# A helical minibinder against segregation and condensation protein B

## The starting design

The target is segregation and condensation protein B from Veillonellaceae.

Target sequence: MRGLSRLAALLEAFLFVKGDPVTMEELVSTLKENPDEIEKALALLKERYGKDDSGITLHETGAGWSLATKKEYDAWLTETLGKQTPLSGAALETLAVIAMKEPVTRAEIEKIRGVSAGRILAALLEKELVEERGRLEVPGRPILYGTTKQFLKCTGLSSVSELKMKWAHAPDEGELF

Starting binder: MTLEEARRRVEEYYERGERAAAEARSIEEQLRIIFEALELQGYVAKQYLKENGSFPEGSRFYRRMKEAYLLWEMAR

Folding the sequences together gives this model.
Amino acid sequence: MRGLSRLAALLEAFLFVKGDPVTMEELVSTLKENPDEIEKALALLKERYGKDDSGITLHETGAGWSLATKKEYDAWLTETLGKQTPLSGAALETLAVIAMKEPVTRAEIEKIRGVSAGRILAALLEKELVEERGRLEVPGRPILYGTTKQFLKCTGLSSVSELKMKWAHAPDEGELF
Amino acid sequence: MTLEEARRRVEEYYERGERAAAEARSIEEQLRIIFEALELQGYVAKQYLKENGSFPEGSRFYRRMKEAYLLWEMAR
Repeated sequence: MRGLSRLAALLEAFLFVKGDPVTMEELVSTLKENPDEIEKALALLKERYGKDDSGITLHETGAGWSLATKKEYDAWLTETLGKQTPLSGAALETLAVIAMKEPVTRAEIEKIRGVSAGRILAALLEKELVEERGRLEVPGRPILYGTTKQFLKCTGLSSVSELKMKWAHAPDEGELF
Repeated sequence: MTLEEARRRVEEYYERGERAAAEARSIEEQLRIIFEALELQGYVAKQYLKENGSFPEGSRFYRRMKEAYLLWEMAR
């Protein structure tokens, strides 16, 4: 049996390596410790991360436990590490068409937008905001495009259906302001 | 709504969205700005079509109004 501080250290290392949420069942199995002791170690980590000298925190969801950066650093991290070349207005509008119509072919995108989409699609694929989702089974077998998990992270959506629901329930009246 | 009023409102929302998105600090912020701007343009286009039966053909400006309407209708 390990001391509480040592158990918390092992728990931290394991969560760090896993990255994805870990269930209590997996923690018990991996650490060879009972749930009560694991809960105490999790509480110790949560208290430790609550101080302003830590940039990470313990994140608990229905899927389990994970380590994440603190929300207060999201803007700085995005600007410093993930500052991306801004998308053009045309690229942003094309992305909106794909999100609303996915899975969708280039021809269909161009029909809706009234302009060529090839260069824009290449840029969206490079930024991993769009992905190829197979081919439509018609003559020519054109590529089908859709949004990605990266797109959902960037927009804060849990799913594209959330965006469609927002638009579907917008009033017909002038109450949008 | 008259064509001139619809044109003014759609153009205003488009230009506001473009200006704000160009100043955004992340792609996340850009997407939120542009999606809101397109939603507003779509609302105007839908109201115009409902009252007038068709969009006028021709210029790039009228193409923008039609695009915004199509996006709105696909959500429904």

All structures and outcomes here come from computational prediction and assessment of the interface, not from measurement.

The binder has three helices. Helix 2 lays L31, I34, F35 and L38 against a largely hydrophobic target surface that includes L92, A96, F151 and W167. Helix 3 covers target V97 and I112, with salt bridges from R64 to target E93 and from E67 to target R113. Binder Y13, L40 and Y43 meet the target's acidic C-terminal tail, which ends in L176 and F177.

Substitutions are always in the binder, and each mutant is compared with its parent, the best design so far.

## The target's helical face

The first mutant combines Q30F and E67I. Q30 hydrogen-bonds to the backbone of target L87, and E67 pairs with target R113. The predicted interaction loses much of its strength, and the binder cannot be placed reliably. Neither new side chain can make the old polar bond, though either could be responsible.

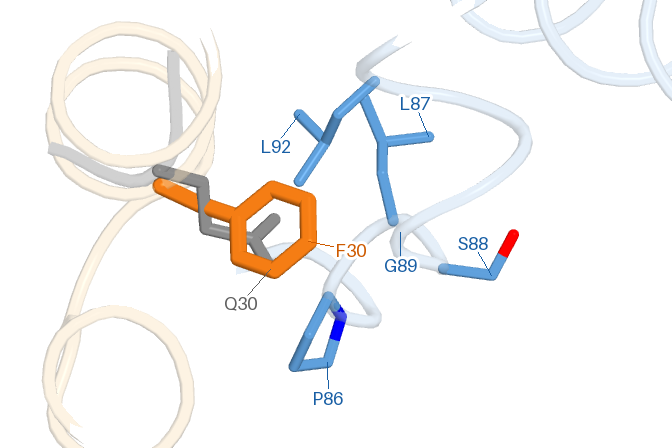
Q30F laid onto the parent's pose near target P86, L87 and L92, with the old side chain gray, the new one orange and target residues blue. Dashes in these pictures mark polar contacts in a single prediction; some don't hold up in repeat predictions, and the text doesn't count them.

Next come A20L, R25P and E39M. A20 has no steady contact, R25 pairs with target E79, and E39 rests on target W167. For predicted binding, the set is beneficial, and it becomes the parent. M39 touches both W167 and A170 of the target, while L20 and P25 make no lasting contact. Methionine plausibly suits this nonpolar patch better than a carboxylate, but its contribution is not isolated.

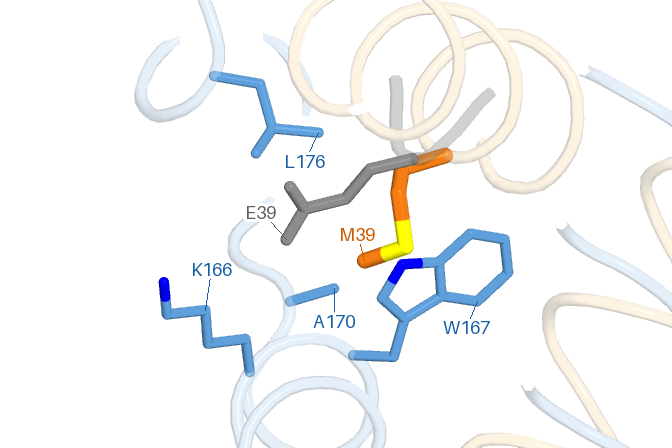
E39M beside target W167 and A170.

E28K and L71R alter a glutamate lying against target C154 and T155 and a leucine touching target V97 and W167. Compared with the parent, they produce far looser predicted binding. No dependable pose emerges, perhaps because arginine brings charge into a hydrophobic contact.

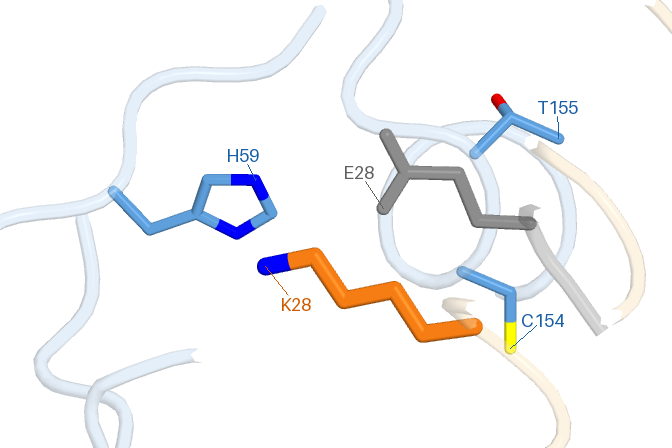
E28K near target C154 and T155.

I34L, Y43R and E67D change the residues touching target L92, E173 and R113, respectively. The modelled interaction is much weaker, and the binder's position is uncertain. Aspartate keeps the charge but shortens the reach toward R113, one of several possible causes.

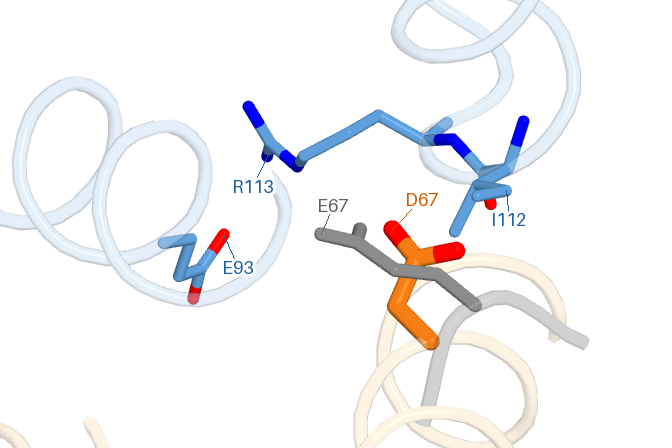
E67D with target E93, I112 and R113.

## The acidic tail

R9K and L40V replace an arginine paired with target E173 and a leucine resting on target L176. The pair is predicted to harm binding. V40 still touches L176, but K9 only grazes target F177, and binder Y13 loses its hydrogen bond to E173. A looser hold on that glutamate may explain the result.

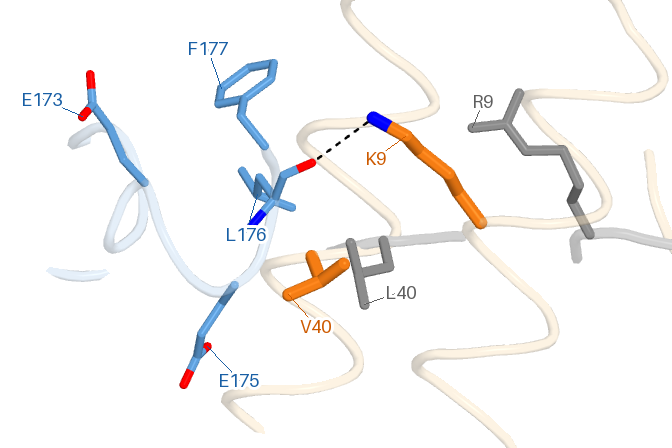
L40V and R9K near target E173, L176 and F177.

Y13I, Q30I and L40F affect the hydrogen bonds to target E173 and the L87 backbone, along with the L176 contact. Computed binding is far looser than the parent's, with no trustworthy placement. Removing two polar anchors at once is a plausible cause.

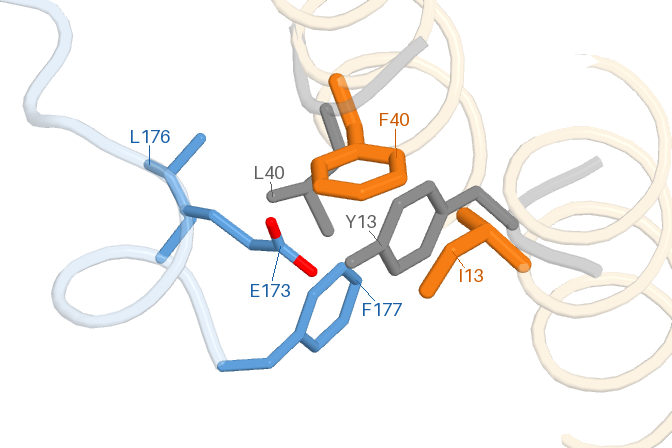
L40F and Y13I laid onto the parent's pose near target E173, L176 and F177.

L40R alone replaces the leucine on target L176. The predicted interaction gains strength, and this mutant becomes the parent. R40 hydrogen-bonds to the backbone of target G174, and binder R76 gains a salt bridge with target D172, although the bond from Y13 to target E173 goes. A long, positive hydrogen-bond donor appears to suit this acidic loop.

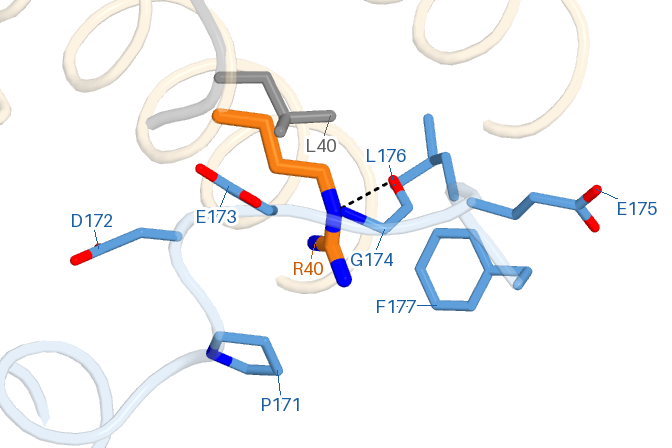
L40R along the target tail from P171 to F177.

## The start of helix 2

In the new parent, E28 pairs with target K71, Q30 bonds to the target L87 backbone, and F35 sits on target A96, M100 and W167. The next mutant carries E28R, Q30E and F35H. For predicted binding, these are very harmful. R28 pairs with target E162 but nears target K166, E30 pairs with target K83, and H35 keeps only W167. The new salt bridges apparently cannot make up for the lost bonds and hydrophobic coverage.

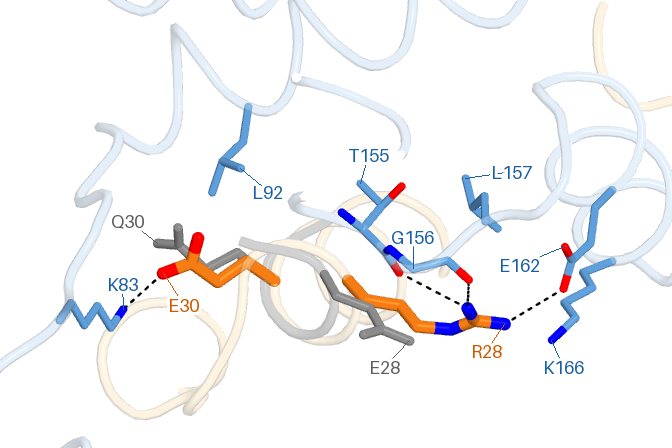
E28R and Q30E among target K83, L92, T155, E162 and K166.

## Helix 3 and the approach to the tail

R16K, R40Q and R76A remove three arginines. R16 touches target L176, R40 bonds to target G174, and R76 bonds to the backbone of target W167, A168 and A170 while pairing with D172. The mutant gives looser predicted binding than the parent. K16 and A76 make no steady contact and Q40 merely rests on L176, so the loss of hydrogen bonds is the likely reason.

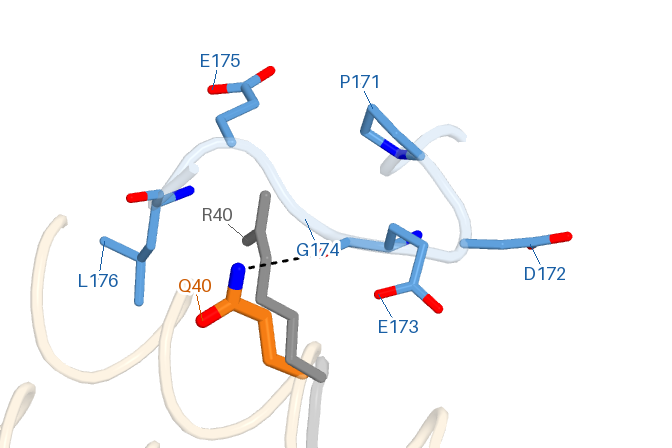
R40Q beside target G174 and L176.

R76Y changes only that terminal arginine. The computed interaction loses strength. Tyrosine keeps contact and a backbone bond with target A168 alone, which suggests that arginine's charge and multiple donors matter.

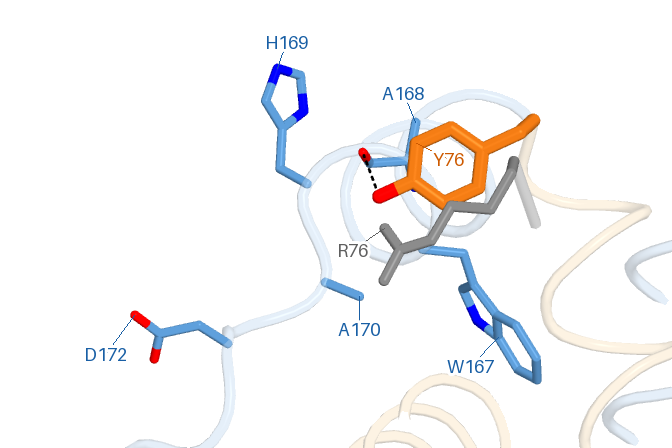
R76Y near target W167, A168, A170 and D172.

S54E changes a loop residue with no steady target contact, and L70V shortens a side chain on target I112. The pair is predicted to benefit binding and is carried forward. E54 makes no steady contact either, and V70 still touches I112. Elsewhere, binder R16 gains backbone bonds to target L176 and F177, but the contacts at the substituted sites do not explain the gain.

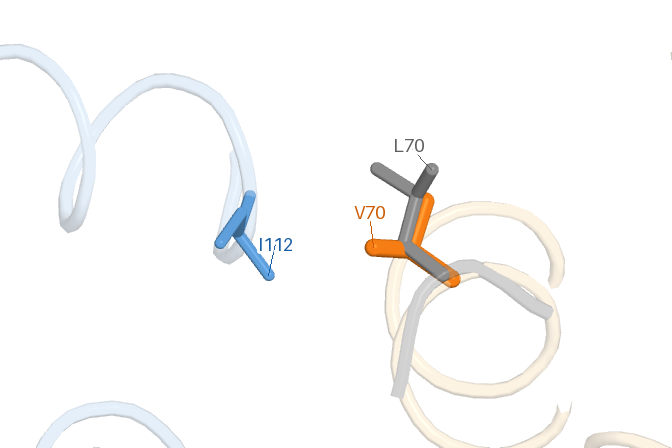
L70V against target I112.

R76E reverses the charge of the residue holding target D172 and the neighbouring backbone. Modelled binding is far looser than the parent's. E76 makes no lasting contact, and binder Y13 and R16 lose their bonds to the tail. Glutamate cannot donate to backbone carbonyls and probably repels D172.

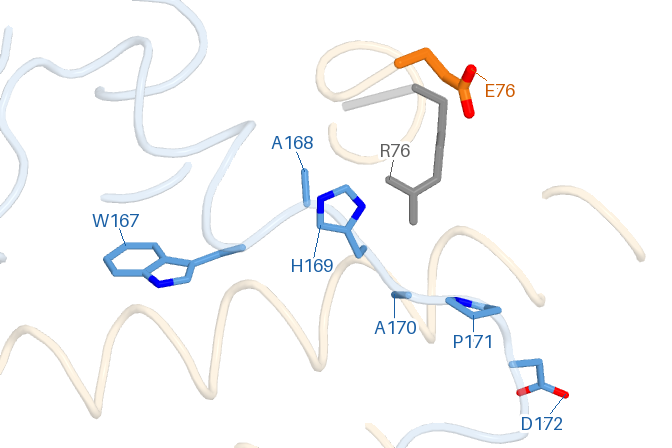
R76E near target A168, A170 and D172.

Y13W, R40H and A75H come together. Y13 and R40 both bond to the target G174 backbone, while A75 brushes target M100, W167 and A168. The predicted interaction weakens greatly. H75 adds a backbone bond to A168, but W13 and H40 both lose G174, and binder R16 releases target L176 and F177. The tail seems to need those donors more than added rings.

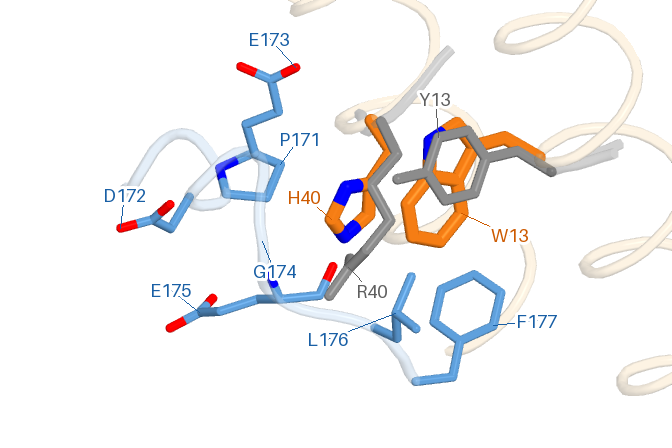
R40H and Y13W beside target P171, G174 and E175.

I34V, R40F and R76L alter the contact with target L92 and E93 and two arginines holding the tail. They are expected to harm binding severely. The pose shifts: V34 keeps only L92, F40 meets target L176 and F177, and L76 skims target A168. Hydrophobic contact appears a poor replacement for the arginines' bonds, though V34 may contribute.

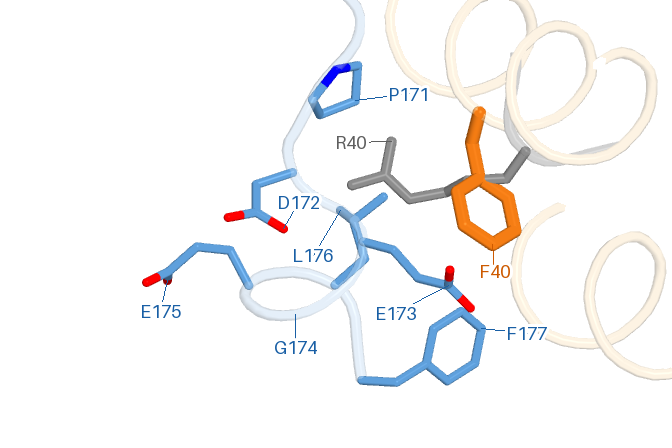
R40F near target L176 and F177.

## Where helices 1 and 2 meet the target

R16F and I27F replace the arginine bonded to target L176 and F177 and an isoleucine on target L87 and C154. They produce far looser predicted binding than the parent. F27 reaches further, to target L95, L129 and T155, but F16 has no steady contact, the pose moves, and binder Q30 loses its backbone bond. Either the lost donor or the added bulk could be responsible.

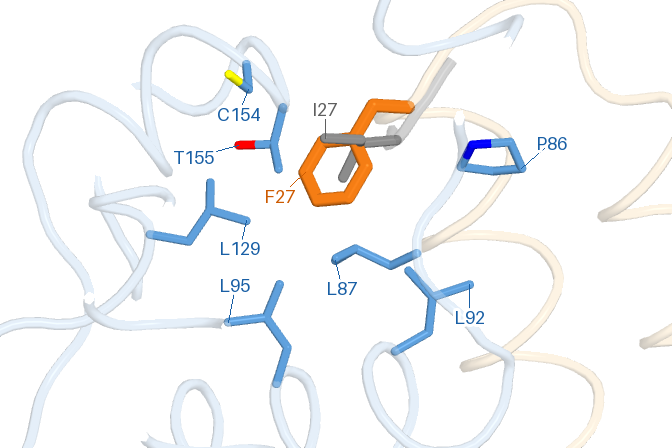
I27F among target L87, L95, L129 and C154.

E23K changes a residue with no steady target contact, and I33L one that rests on target F177. The computed interaction loses strength. K23 stays clear of the target, L33 only grazes F177, and binder E36 loses that ring too. Isoleucine's shape may seat it better, although the charge reversal is not tested separately.

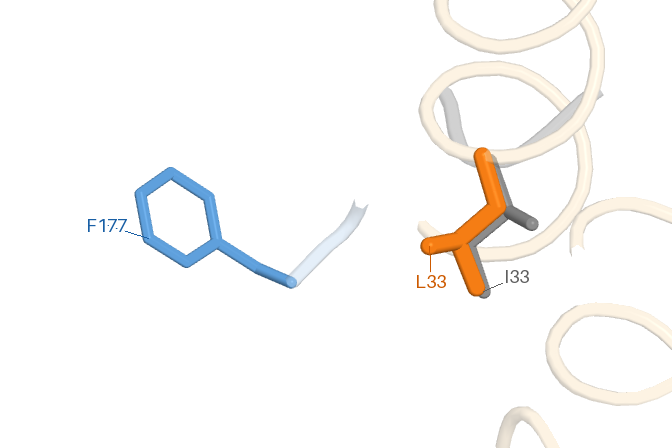
I33L beside target F177.

A37N enlarges an alanine lying against target L176. It is predicted to be very harmful to binding. N37 makes no steady contact, and binder Y13 and R16 lose bonds to the tail. A larger, polar side chain probably displaces the target leucine.

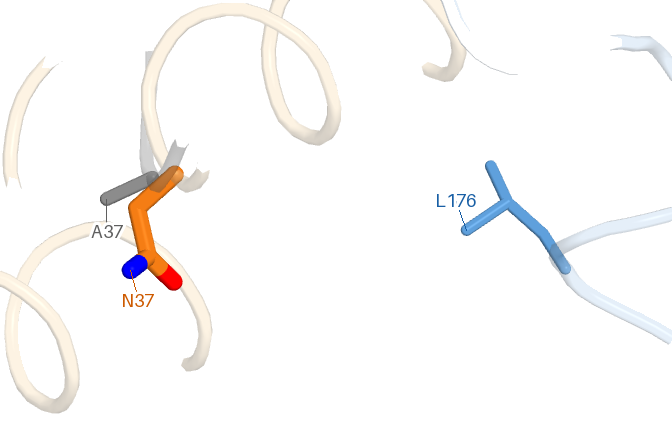
A37N beside target L176.

## What the target wants

The best design carries A20L, R25P, E39M, L40R, S54E and L70V. Its predicted binding is far better than the starting design's, and its interface is modelled with confidence.

Final binder: MTLEEARRRVEEYYERGERLAAEAPSIEEQLRIIFEALMRQGYVAKQYLKENGEFPEGSRFYRRMKEAYVLWEMAR

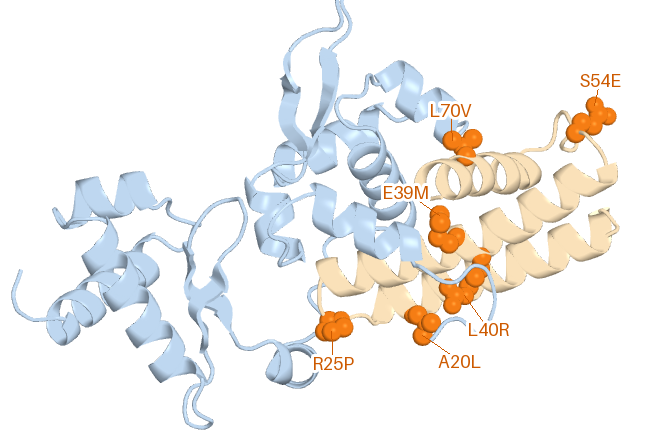
The final complex, with the target pale blue, the binder pale orange and side chains that differ from the start as orange spheres.

The predictions favor a hydrophobic centre, with binder L31, I34, F35 and L71 covering target L92, A96, V97, M100 and W167. At its edges they favor keeping Q30 on the target L87 backbone, E28 on target K71 and E67 on target R113. These preferences are tentative because the positions tested change only in combination.

The clearest evidence concerns the tail. Single substitutions support arginine at binder positions 40 and 76, bonding to the backbone of this acidic stretch, and a small nonpolar residue at 37 against target L176. Binder Y13 and R16 add backbone bonds, while L20 and I33 help seat target F177.

The predictions argue against negative charge at 76, added polar bulk at 37, charged or polar residues in the hydrophobic centre, and trading the tail's hydrogen-bond donors for aromatic or aliphatic side chains.